The surface this nanobody covers is a stretch of beta strands and adjoining loops, where nonpolar side chains lie among polar and charged ones. It belongs to a DUF3237 domain-containing protein from Oscillospiraceae. All structures and binding outcomes here come from computation, not measurement.

Target sequence: MTELIVTINVTTYDAYMFDSENSRVVMIPFSGVAEGNYFAGKTIADGIDTQITAGGSFTLSARYMLEGTDRSGEKCRLFIENNGTSLDNCVPKIYTDSKELAFLESARLTADVECVANGVVVRIYMHS

Starting nanobody: EVQLVESGGGLVQAGGSLRLSCVASGIKVSKLAIAWYRQPPGNERDWVATIIAASTIYADSVKGRFTVSRDNAKNTLYLQMNSLEPEDTATYYCWDISRDIWGQGTLVTVSS

Modelled complex:
Amino acid sequence: MTELIVTINVTTYDAYMFDSENSRVVMIPFSGVAEGNYFAGKTIADGIDTQITAGGSFTLSARYMLEGTDRSGEKCRLFIENNGTSLDNCVPKIYTDSKELAFLESARLTADVECVANGVVVRIYMHS
Amino acid sequence: EVQLVESGGGLVQAGGSLRLSCVASGIKVSKLAIAWYRQPPGNERDWVATIIAASTIYADSVKGRFTVSRDNAKNTLYLQMNSLEPEDTATYYCWDISRDIWGQGTLVTVSS
């Protein structure tokens, strides 16, 4: 059973990088607007997506905090760390101060990341 | 299987413009982190530009002259090259960063 938890419309900003003999590192600041049945909100500061190519492999890790409301209408925050080996192979973790959404901290989650003109659309799914 | 095919290379006068295409197959271009590289004759490959999501990063030598864009409907990445200089002469490649997959390249020659 797969259920959509949240859709996050992400706007990316100018990125920073270096490229060396041993590694390539790209750091991408972004902001996001989340919507869905479980949570709606916005990033409270720029998130950072860090992408590293080293040792013949590629990884990405995005970390960001959103503030908004849960299904009960209560104000809350989500912290999301999305880790992956490609945009189509990402595993997010969610932490929250919402009692309504606390089940997400132990949920089996996946994220679908799709590039669009001004950033990405992130869809986070729970699997049971 | 993911494949990338570059096209649009050719001979152009210094100061001119050219647009390169990188057509993806086996995956949607909206799912790719892609870089453009170039290999001048007799030299190593040099990084040109990267597009990840909507974030674009350019090598200092091309900043302000080259623009990378993504067209999801055509499953294509573009490299728009303006104000071309003879030093831009190279074979241009697109590279799927996460899968380490390269296209076969397209030759750009800039004459003085």
């Amino acid at each position: 059973m797969t259920e959509l938890i949240v859709t996050i419309n992400v706007t990316t900003y100018d990125a920073y990088m270096f490229d060396s003999e041993n590694s390539r590192v790209v750091m991408i600041p972004f902001s996001g607007v989340a919507e869905g049945n479980y949570f709606a909100g916005k990033t409270i500061a720029d998130g950072i997506d860090t992408q590293i190519t080293a040792g013949g492999s590629f990884t990405l890790s995005a970390r960001y905090m959103l503030e908004g409301t849960d299904r009960s209408g209560e104000k809350c925050r989500l912290f999301i760390e999305n880790n992956g080996t490609s945009l189509d192979n990402c595993v997010p973790k969610i932490y929250t101060d919402s009692k309504e959404l606390a089940f997400l901290e132990s949920a089996r989650l996946t994220a679908d990341v799709e590039c669009v003109a001004n950033g990405v659309v992130v869809r986070i799914y729970m699997h049971s | 299987e993911v494949q990338l095919v570059e096209s649009g290379g050719g001979l152009v006068q210094a100061g001119g413009s050219l647009r390169l295409s990188c057509v993806a197959s086996g995956i949607k271009v909206s799912k790719l982190a892609i870089a453009w590289y170039r290999q001048p004759p007799g030299n190593e490959r040099d990084w040109v530009a990267t597009i990840i999501a909507a974030s674009t990063i350019y090598a200092d030598s091309v900043k302000g002259r080259f623009t990378v864009s993504r067209d999801n409907a055509k499953n294509t990445l573009y490299l728009q090259m303006n104000s071309l200089e003879p030093e831009d002469t190279a074979t241009y490649y697109c590279w799927d960063i996460s899968r380490d997959i390269w296209g076969q390249g397209t030759l750009v020659t800039v004459s003085s």

Residues are numbered sequentially along each chain, not by an antibody scheme. Swaps are always in the binder, whose three binding loops are CDR1, CDR2 and CDR3. Each variant is built on the running best and compared with it, beginning with the starting nanobody.

Problem: What happens with S to Y at position 30 in CDR1 and S to I at position 98 in CDR3?

Solution: The modelled interaction gets much weaker, and both swaps are dropped. Binder S30 originally forms a backbone hydrogen bond with target C115, while S98 rests against target F58 and S86. Larger side chains may crowd these sites, but the variant has no reliable pose to confirm this.

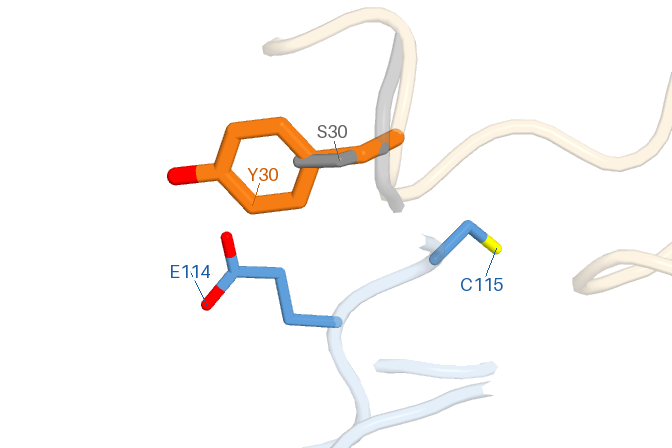
S to Y at position 30 is shown near target E114 and C115, with the old side chain gray, the new one orange and target residues blue, as in all close-ups. Only one of the repeated predictions is pictured each time, with dashes for its possible hydrogen bonds; the discussion ignores those that don't recur across predictions.

Problem: How does the design fare with L to N at position 32 in CDR1 and S to K at position 55 in CDR2?

Solution: Predicted binding weakens sharply, so neither swap stays. Binder L32 only grazes the target, whereas S55 hydrogen-bonds to target T12 and the Y13 backbone and touches I28. A long, charged lysine may fit poorly there, though this variant cannot be placed with confidence.

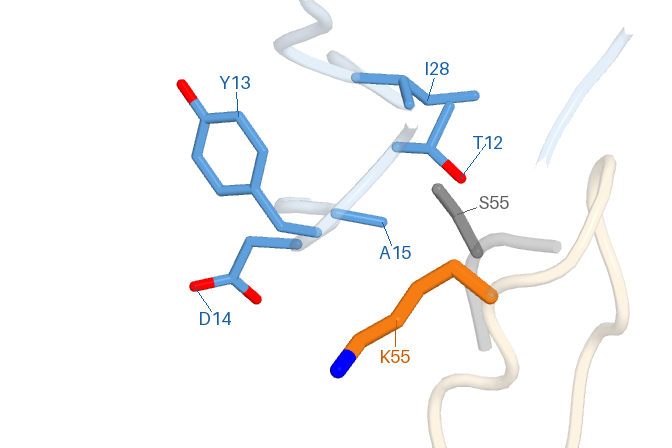
S to K at position 55 appears with target T12, Y13, D14, A15 and I28.

Problem: What follows from S to G at position 30 and A to G at position 54 in CDR2?

Solution: The modelled interaction is about as strong as before, and the running best stands. Binder G30 keeps the backbone hydrogen bond to target C115, which needs no side chain. G54 only brushes the target loop around N118, where alanine was nestled. Those small side chains seem to contribute little.

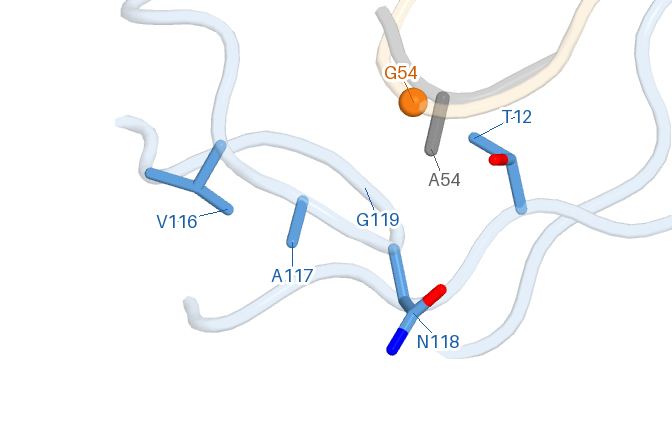
A to G at position 54 appears with target T12 and V116 through G119.

Problem: What do S to R at position 30 and I to W at position 57 in CDR2 do?

Solution: They weaken the modelled interaction and are discarded. Binder R30 lies along target E114 and C115 but loses the backbone hydrogen bond. W57 keeps isoleucine's contacts with target A15 and M17 and adds V26. The lost bond may outweigh the added surface, though either swap could be responsible.

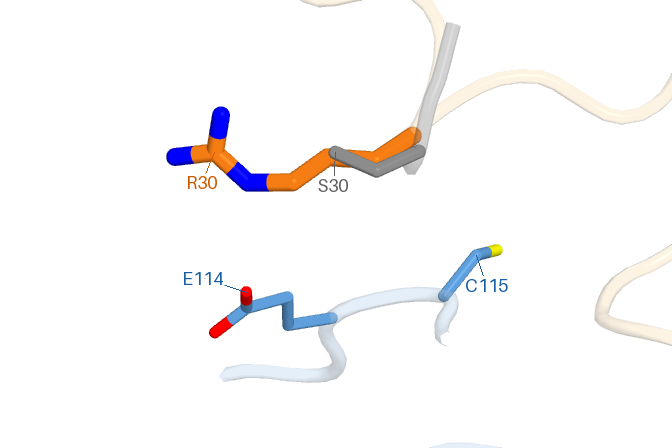
S to R at position 30 appears with target E114 and C115.

Problem: How about K to R at position 31 in CDR1 with S to G at position 98?

Solution: The modelled interaction gets weaker, and the pair is set aside. Binder R31 preserves the salt bridge to target D112 and touches E114, but gives up lysine's hydrogen bond to the V113 backbone. G98 loses serine's snug fit against target F58 and S86, and binder S55 loses its bond to target T12. Preserving charge evidently does not preserve every contact.

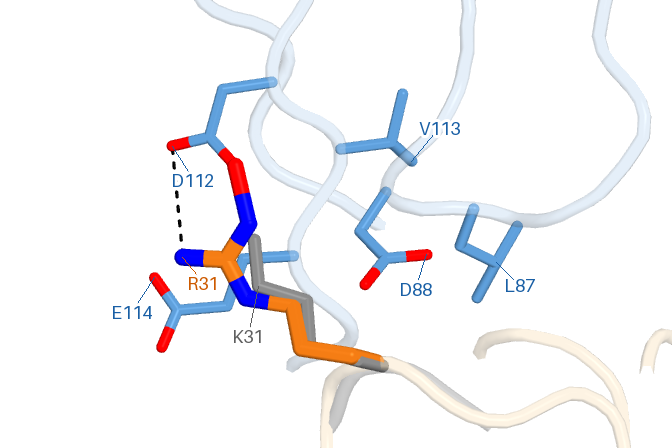
K to R at position 31 appears with target L87, D88, D112, V113 and E114.

Problem: What results from S to Y at position 30 together with I to E at position 57?

Solution: A far weaker modelled interaction results, and neither swap is kept. No dependable pose emerges. Glutamate would put a charge where binder I57 meets the nonpolar target residues A15 and M17. Tyrosine at position 30 is also suspect, since it appears in both this variant and the first.

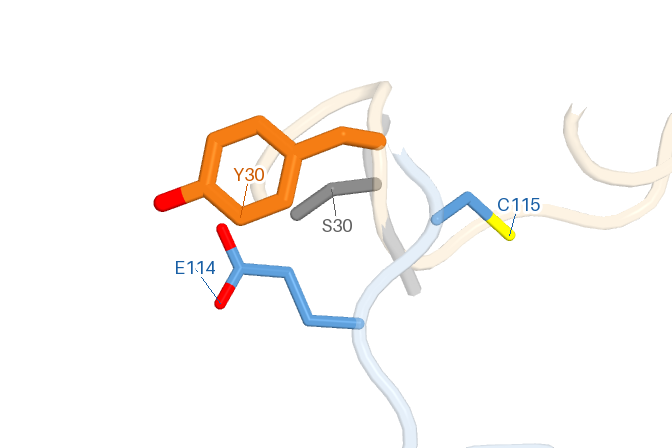
S to Y at position 30 is drawn beside target E114 and C115.

Problem: What is the effect of S to V at position 55 and I to L at position 57?

Solution: The modelled interaction gets stronger, making this the running best. Binder V55 trades serine's hydrogen bonds for close contact with target T12, D14 and A15, while L57 still covers A15 and M17. Binder S30 also gains a hydrogen bond to target E114. Nonpolar coverage of this patch plausibly repays the lost bonds, though the swaps are not tested separately.

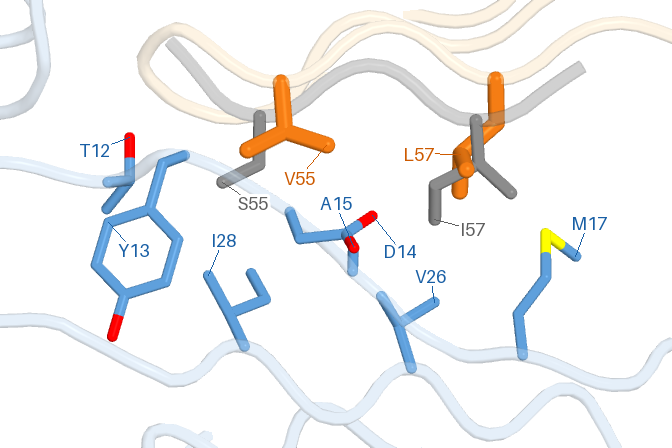
S to V at position 55 and I to L at position 57 appear with target T12 through A15, M17, V26 and I28.

Problem: What comes of A to I at position 33 in CDR1 and S to A at position 98?

Solution: Predicted binding strengthens, and both swaps are carried forward. Binder A33 scarcely reached the target, but I33 settles against its F58 and L87. A98 keeps serine's contacts with target F58 and S86 without a hydroxyl to bury. Better hydrophobic packing is the likely reason, even as binder N72 loses a hydrogen bond to the target C115 backbone.

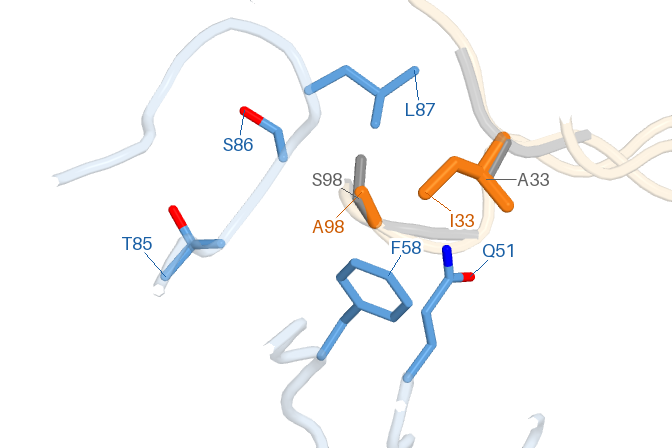
A to I at position 33 and S to A at position 98 appear with target Q51, F58, T85, S86 and L87.

Problem: How does the interface respond to K to W at position 31 and R to T at position 99 in CDR3?

Solution: The modelled interaction becomes far weaker, so the running best is unchanged. Binder K31 and R99 had formed salt bridges with target D112 and D88, respectively. W31 spreads over these acidic residues without balancing their charge, and T99 makes no lasting contact. Losing both bridges probably explains the drop.

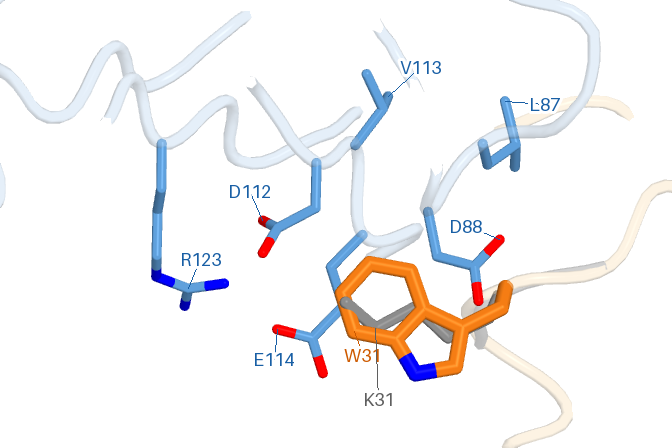
K to W at position 31 appears with target L87, D88, D112, V113, E114 and R123.

Problem: What happens with L to D at position 32 and R to H at position 99?

Solution: Predicted binding falls steeply, and both swaps are dropped. Binder H99, shorter than arginine and mostly uncharged, loses the bridge to target D88. D32 only skims the target, as leucine did, but brings negative charge near an acidic region and may disturb CDR1. Consistent with that, binder S30 loses target E114 and I33 loses L87.

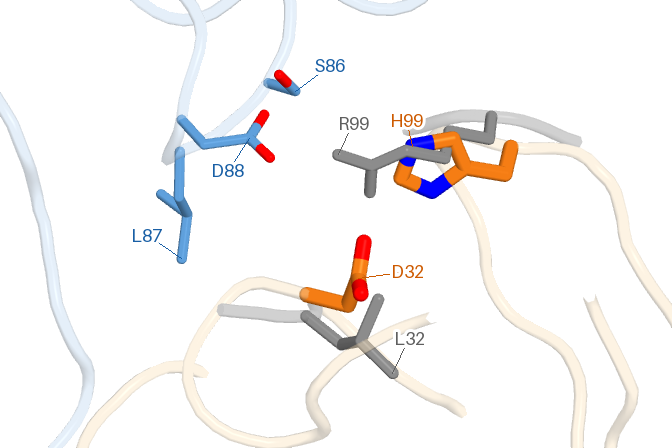
L to D at position 32 and R to H at position 99 appear with target S86, L87 and D88.

Problem: What do S to K at position 30 and A to G at position 54 bring?

Solution: The strength of the modelled interaction hardly changes, and neither swap is adopted. Binder K30 replaces serine's hydrogen bond to target E114 with a salt bridge and retains the C115 backbone bond. G54 loosens its contacts with target T12 and N118. The effects may cancel, or an exposed salt bridge may simply add little.

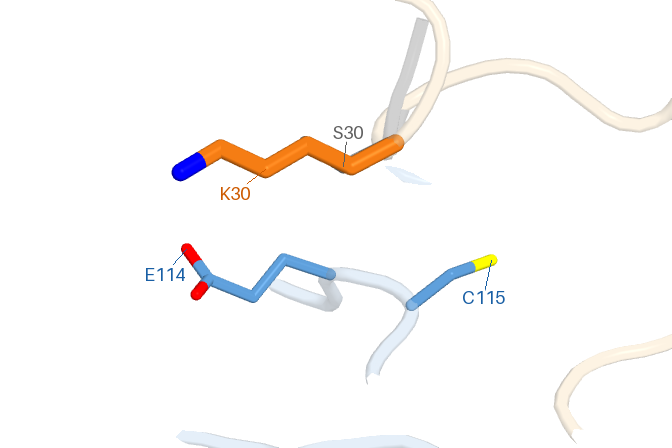
S to K at position 30 appears with target E114 and C115.

Problem: How does the design do with T to E at position 50 and A to I at position 53, both in CDR2?

Solution: The modelled interaction holds roughly level, leaving the running best in place. Binder E50 turns threonine's hydrogen bond with target R24 into a salt bridge. I53 adds target V120 to alanine's contacts with T12 and G119. The contacts alone do not explain why these additions bring no gain.

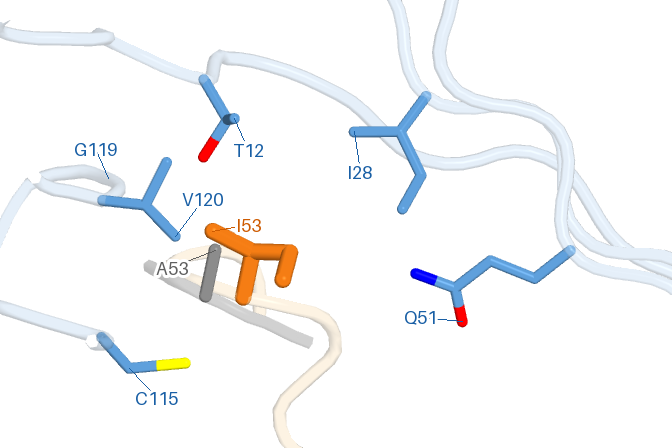
A to I at position 53 appears with target T12, I28, Q51, C115, G119 and V120.

Problem: What follows from I to V at position 33 and A to N at position 54?

Solution: A stronger modelled interaction follows, and this variant becomes the running best. Binder V33 still reaches target F58 and L87. N54 stays against target N118 and hydrogen-bonds to both the side chain and backbone of T12, a role well suited to an amide. Binder framework residues Y37 and W47 also close in on target D19, and I97 on R24. Either swap may contribute.

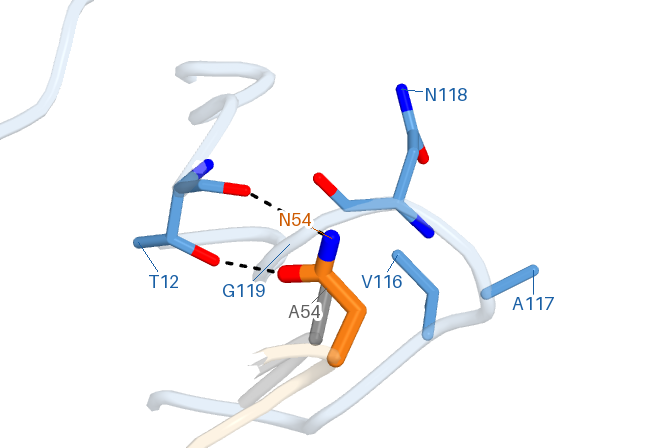
A to N at position 54 appears with target T12 and V116 through G119.

Problem: What is the effect of N to D at position 54 with I to W at position 97 in CDR3?

Solution: The modelled interaction gets much weaker, and the pair is discarded. Binder D54, lacking the amide donor, loses the bond to the target T12 backbone. W97 keeps isoleucine's contacts with target R24, T53 and F58, reaches V26, Q51 and I52, and hydrogen-bonds to T53. Yet the binder's packing against target D19 and C115 loosens, suggesting that the large ring shifts the fit.

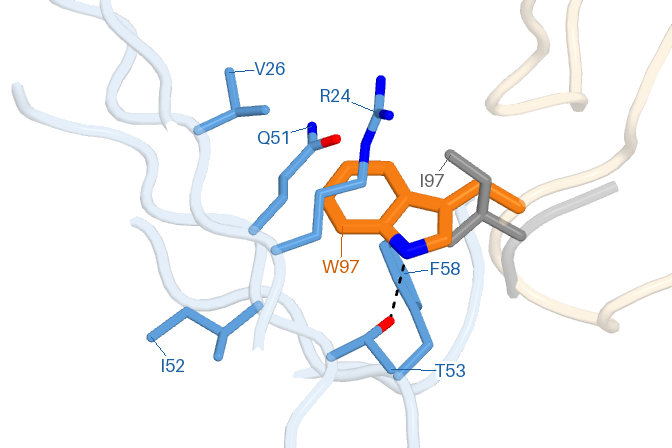
I to W at position 97 appears with target R24, V26, Q51, I52, T53 and F58.

Problem: How about K to N at position 31 and I to L at position 97?

Solution: Predicted binding is greatly weakened, so neither swap stays. Neutral binder N31 hydrogen-bonds to the target V113 backbone but cannot replace the salt bridge to D112. L97 retains target R24 while losing T53 and F58, which suggests that branching matters even between side chains of equal size.

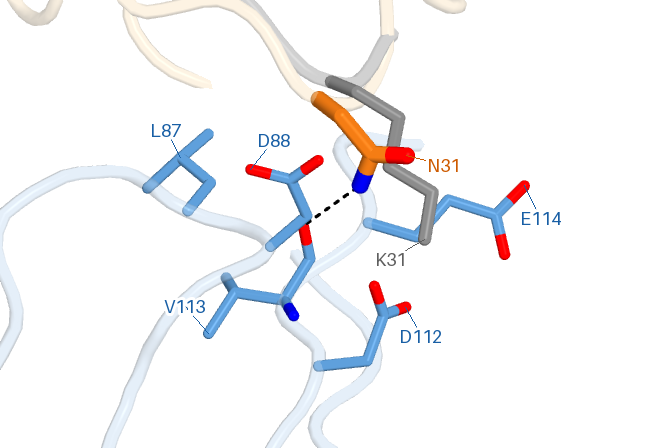
K to N at position 31 appears with target L87, D88, D112, V113 and E114.

Problem: What results from A to L at position 35 in CDR1 and R to L at position 99?

Solution: The modelled interaction weakens, and the running best stands. Binder L35, like alanine, only grazes target R24, while nearby Y37 and W47 lose their hold on target D19. L99 gives up the salt bridge to target D88. Binder K31 now pairs with that aspartate, perhaps softening the loss.

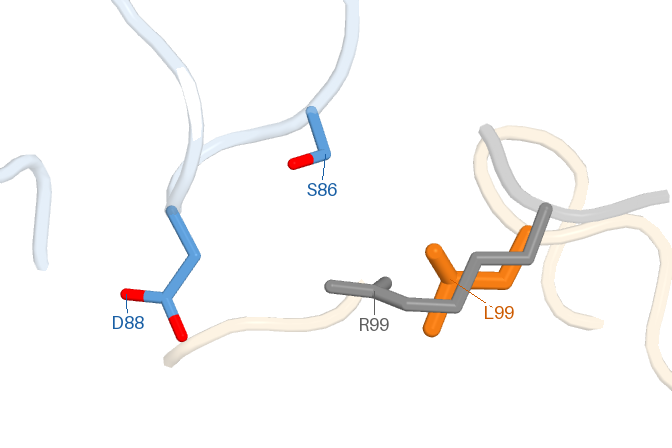
R to L at position 99 appears with target S86 and D88.

Problem: What comes of V to Y at position 33 and I to W at position 52 in CDR2?

Solution: The modelled interaction is far weaker, and both swaps are dropped. Binder Y33 keeps target F58 and hydrogen-bonds to Q51 but leaves L87. W52 keeps target I28 and exchanges V26 for L87, C115 and V120. Packing against target D19 is lost too, so the two rings may be too bulky for the binder to seat properly.

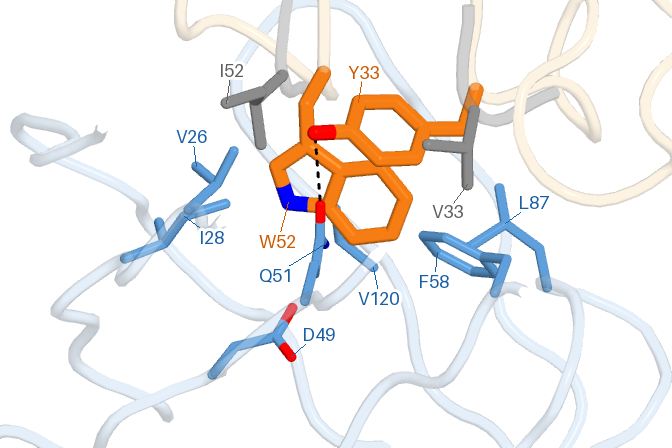
V to Y at position 33 and I to W at position 52 appear with target V26, I28, D49, Q51, F58, L87 and V120.

Problem: What happens with K to E at position 31 and I to V at position 97?

Solution: Predicted binding drops heavily, and the pair is set aside. Binder E31 loses the bridge to target D112 and sits near D88, where like charges should repel. The shorter V97 keeps target F58 but no longer reaches R24 or T53. Both changes plausibly hurt.

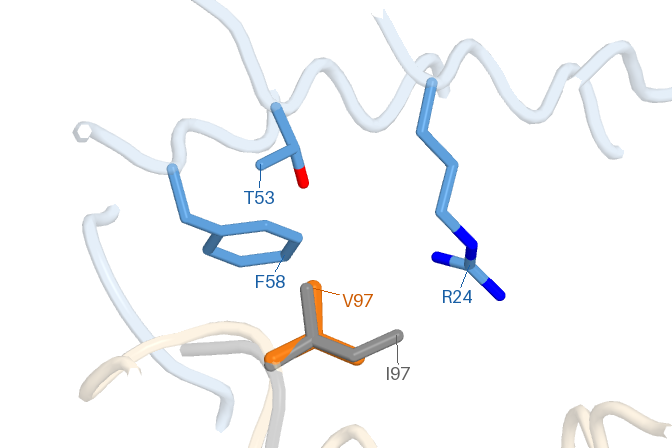
I to V at position 97 appears with target R24, T53 and F58.

Problem: How does the design fare with V to A at position 33 and A to S at position 98?

Solution: The modelled interaction gets weaker, so neither return to a starting residue is kept. Binder A33 touches target F58 but falls short of L87, while S98 makes the same contacts as alanine. Binder N54 also loses its bond to the target T12 backbone. This supports the value of nonpolar packing around F58, without separating the swaps.

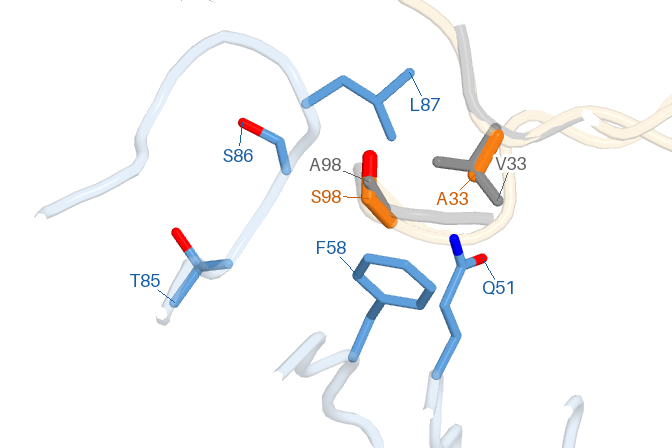
V to A at position 33 and A to S at position 98 appear with target Q51, F58, T85, S86 and L87.

The overall best design carries V33, N54, V55, L57 and A98. Its modelled interaction is far stronger than that of the starting nanobody, and its interface is predicted with confidence.

Final nanobody: EVQLVESGGGLVQAGGSLRLSCVASGIKVSKLVIAWYRQPPGNERDWVATIIANVTLYADSVKGRFTVSRDNAKNTLYLQMNSLEPEDTATYYCWDIARDIWGQGTLVTVSS

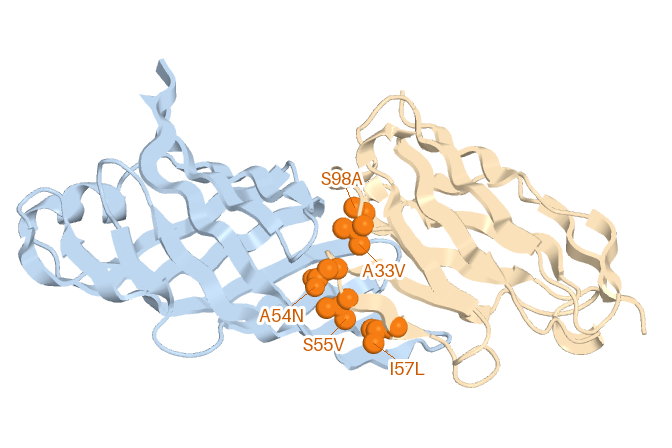
The final complex shows the target in pale blue, the binder in pale orange and side chains that differ from the start as orange spheres.

For this target, the predictions favor modest nonpolar side chains on two patches. Binder V33, I97 and A98 surround target F58, with V33 also reaching L87. Binder I52, V55 and L57 cover target V26, I28, A15 and M17.

They also favor specific polar partners: binder K31 and R99 for target D112 and D88, an amide at position 54 for target T12, and a residue at position 30 that preserves the backbone bond to target C115. Binder Y37 and T50 supply hydrogen bonds to target D19 and R24.

Since every variant pairs two swaps, individual effects remain inferences. Still, the predictions argue against removing either positive charge, adding acids at binder positions 31 and 32, reshaping I97, or introducing large aromatic rings. Those rings often touch more of the target, yet every variant that adds one has a weaker modelled interaction.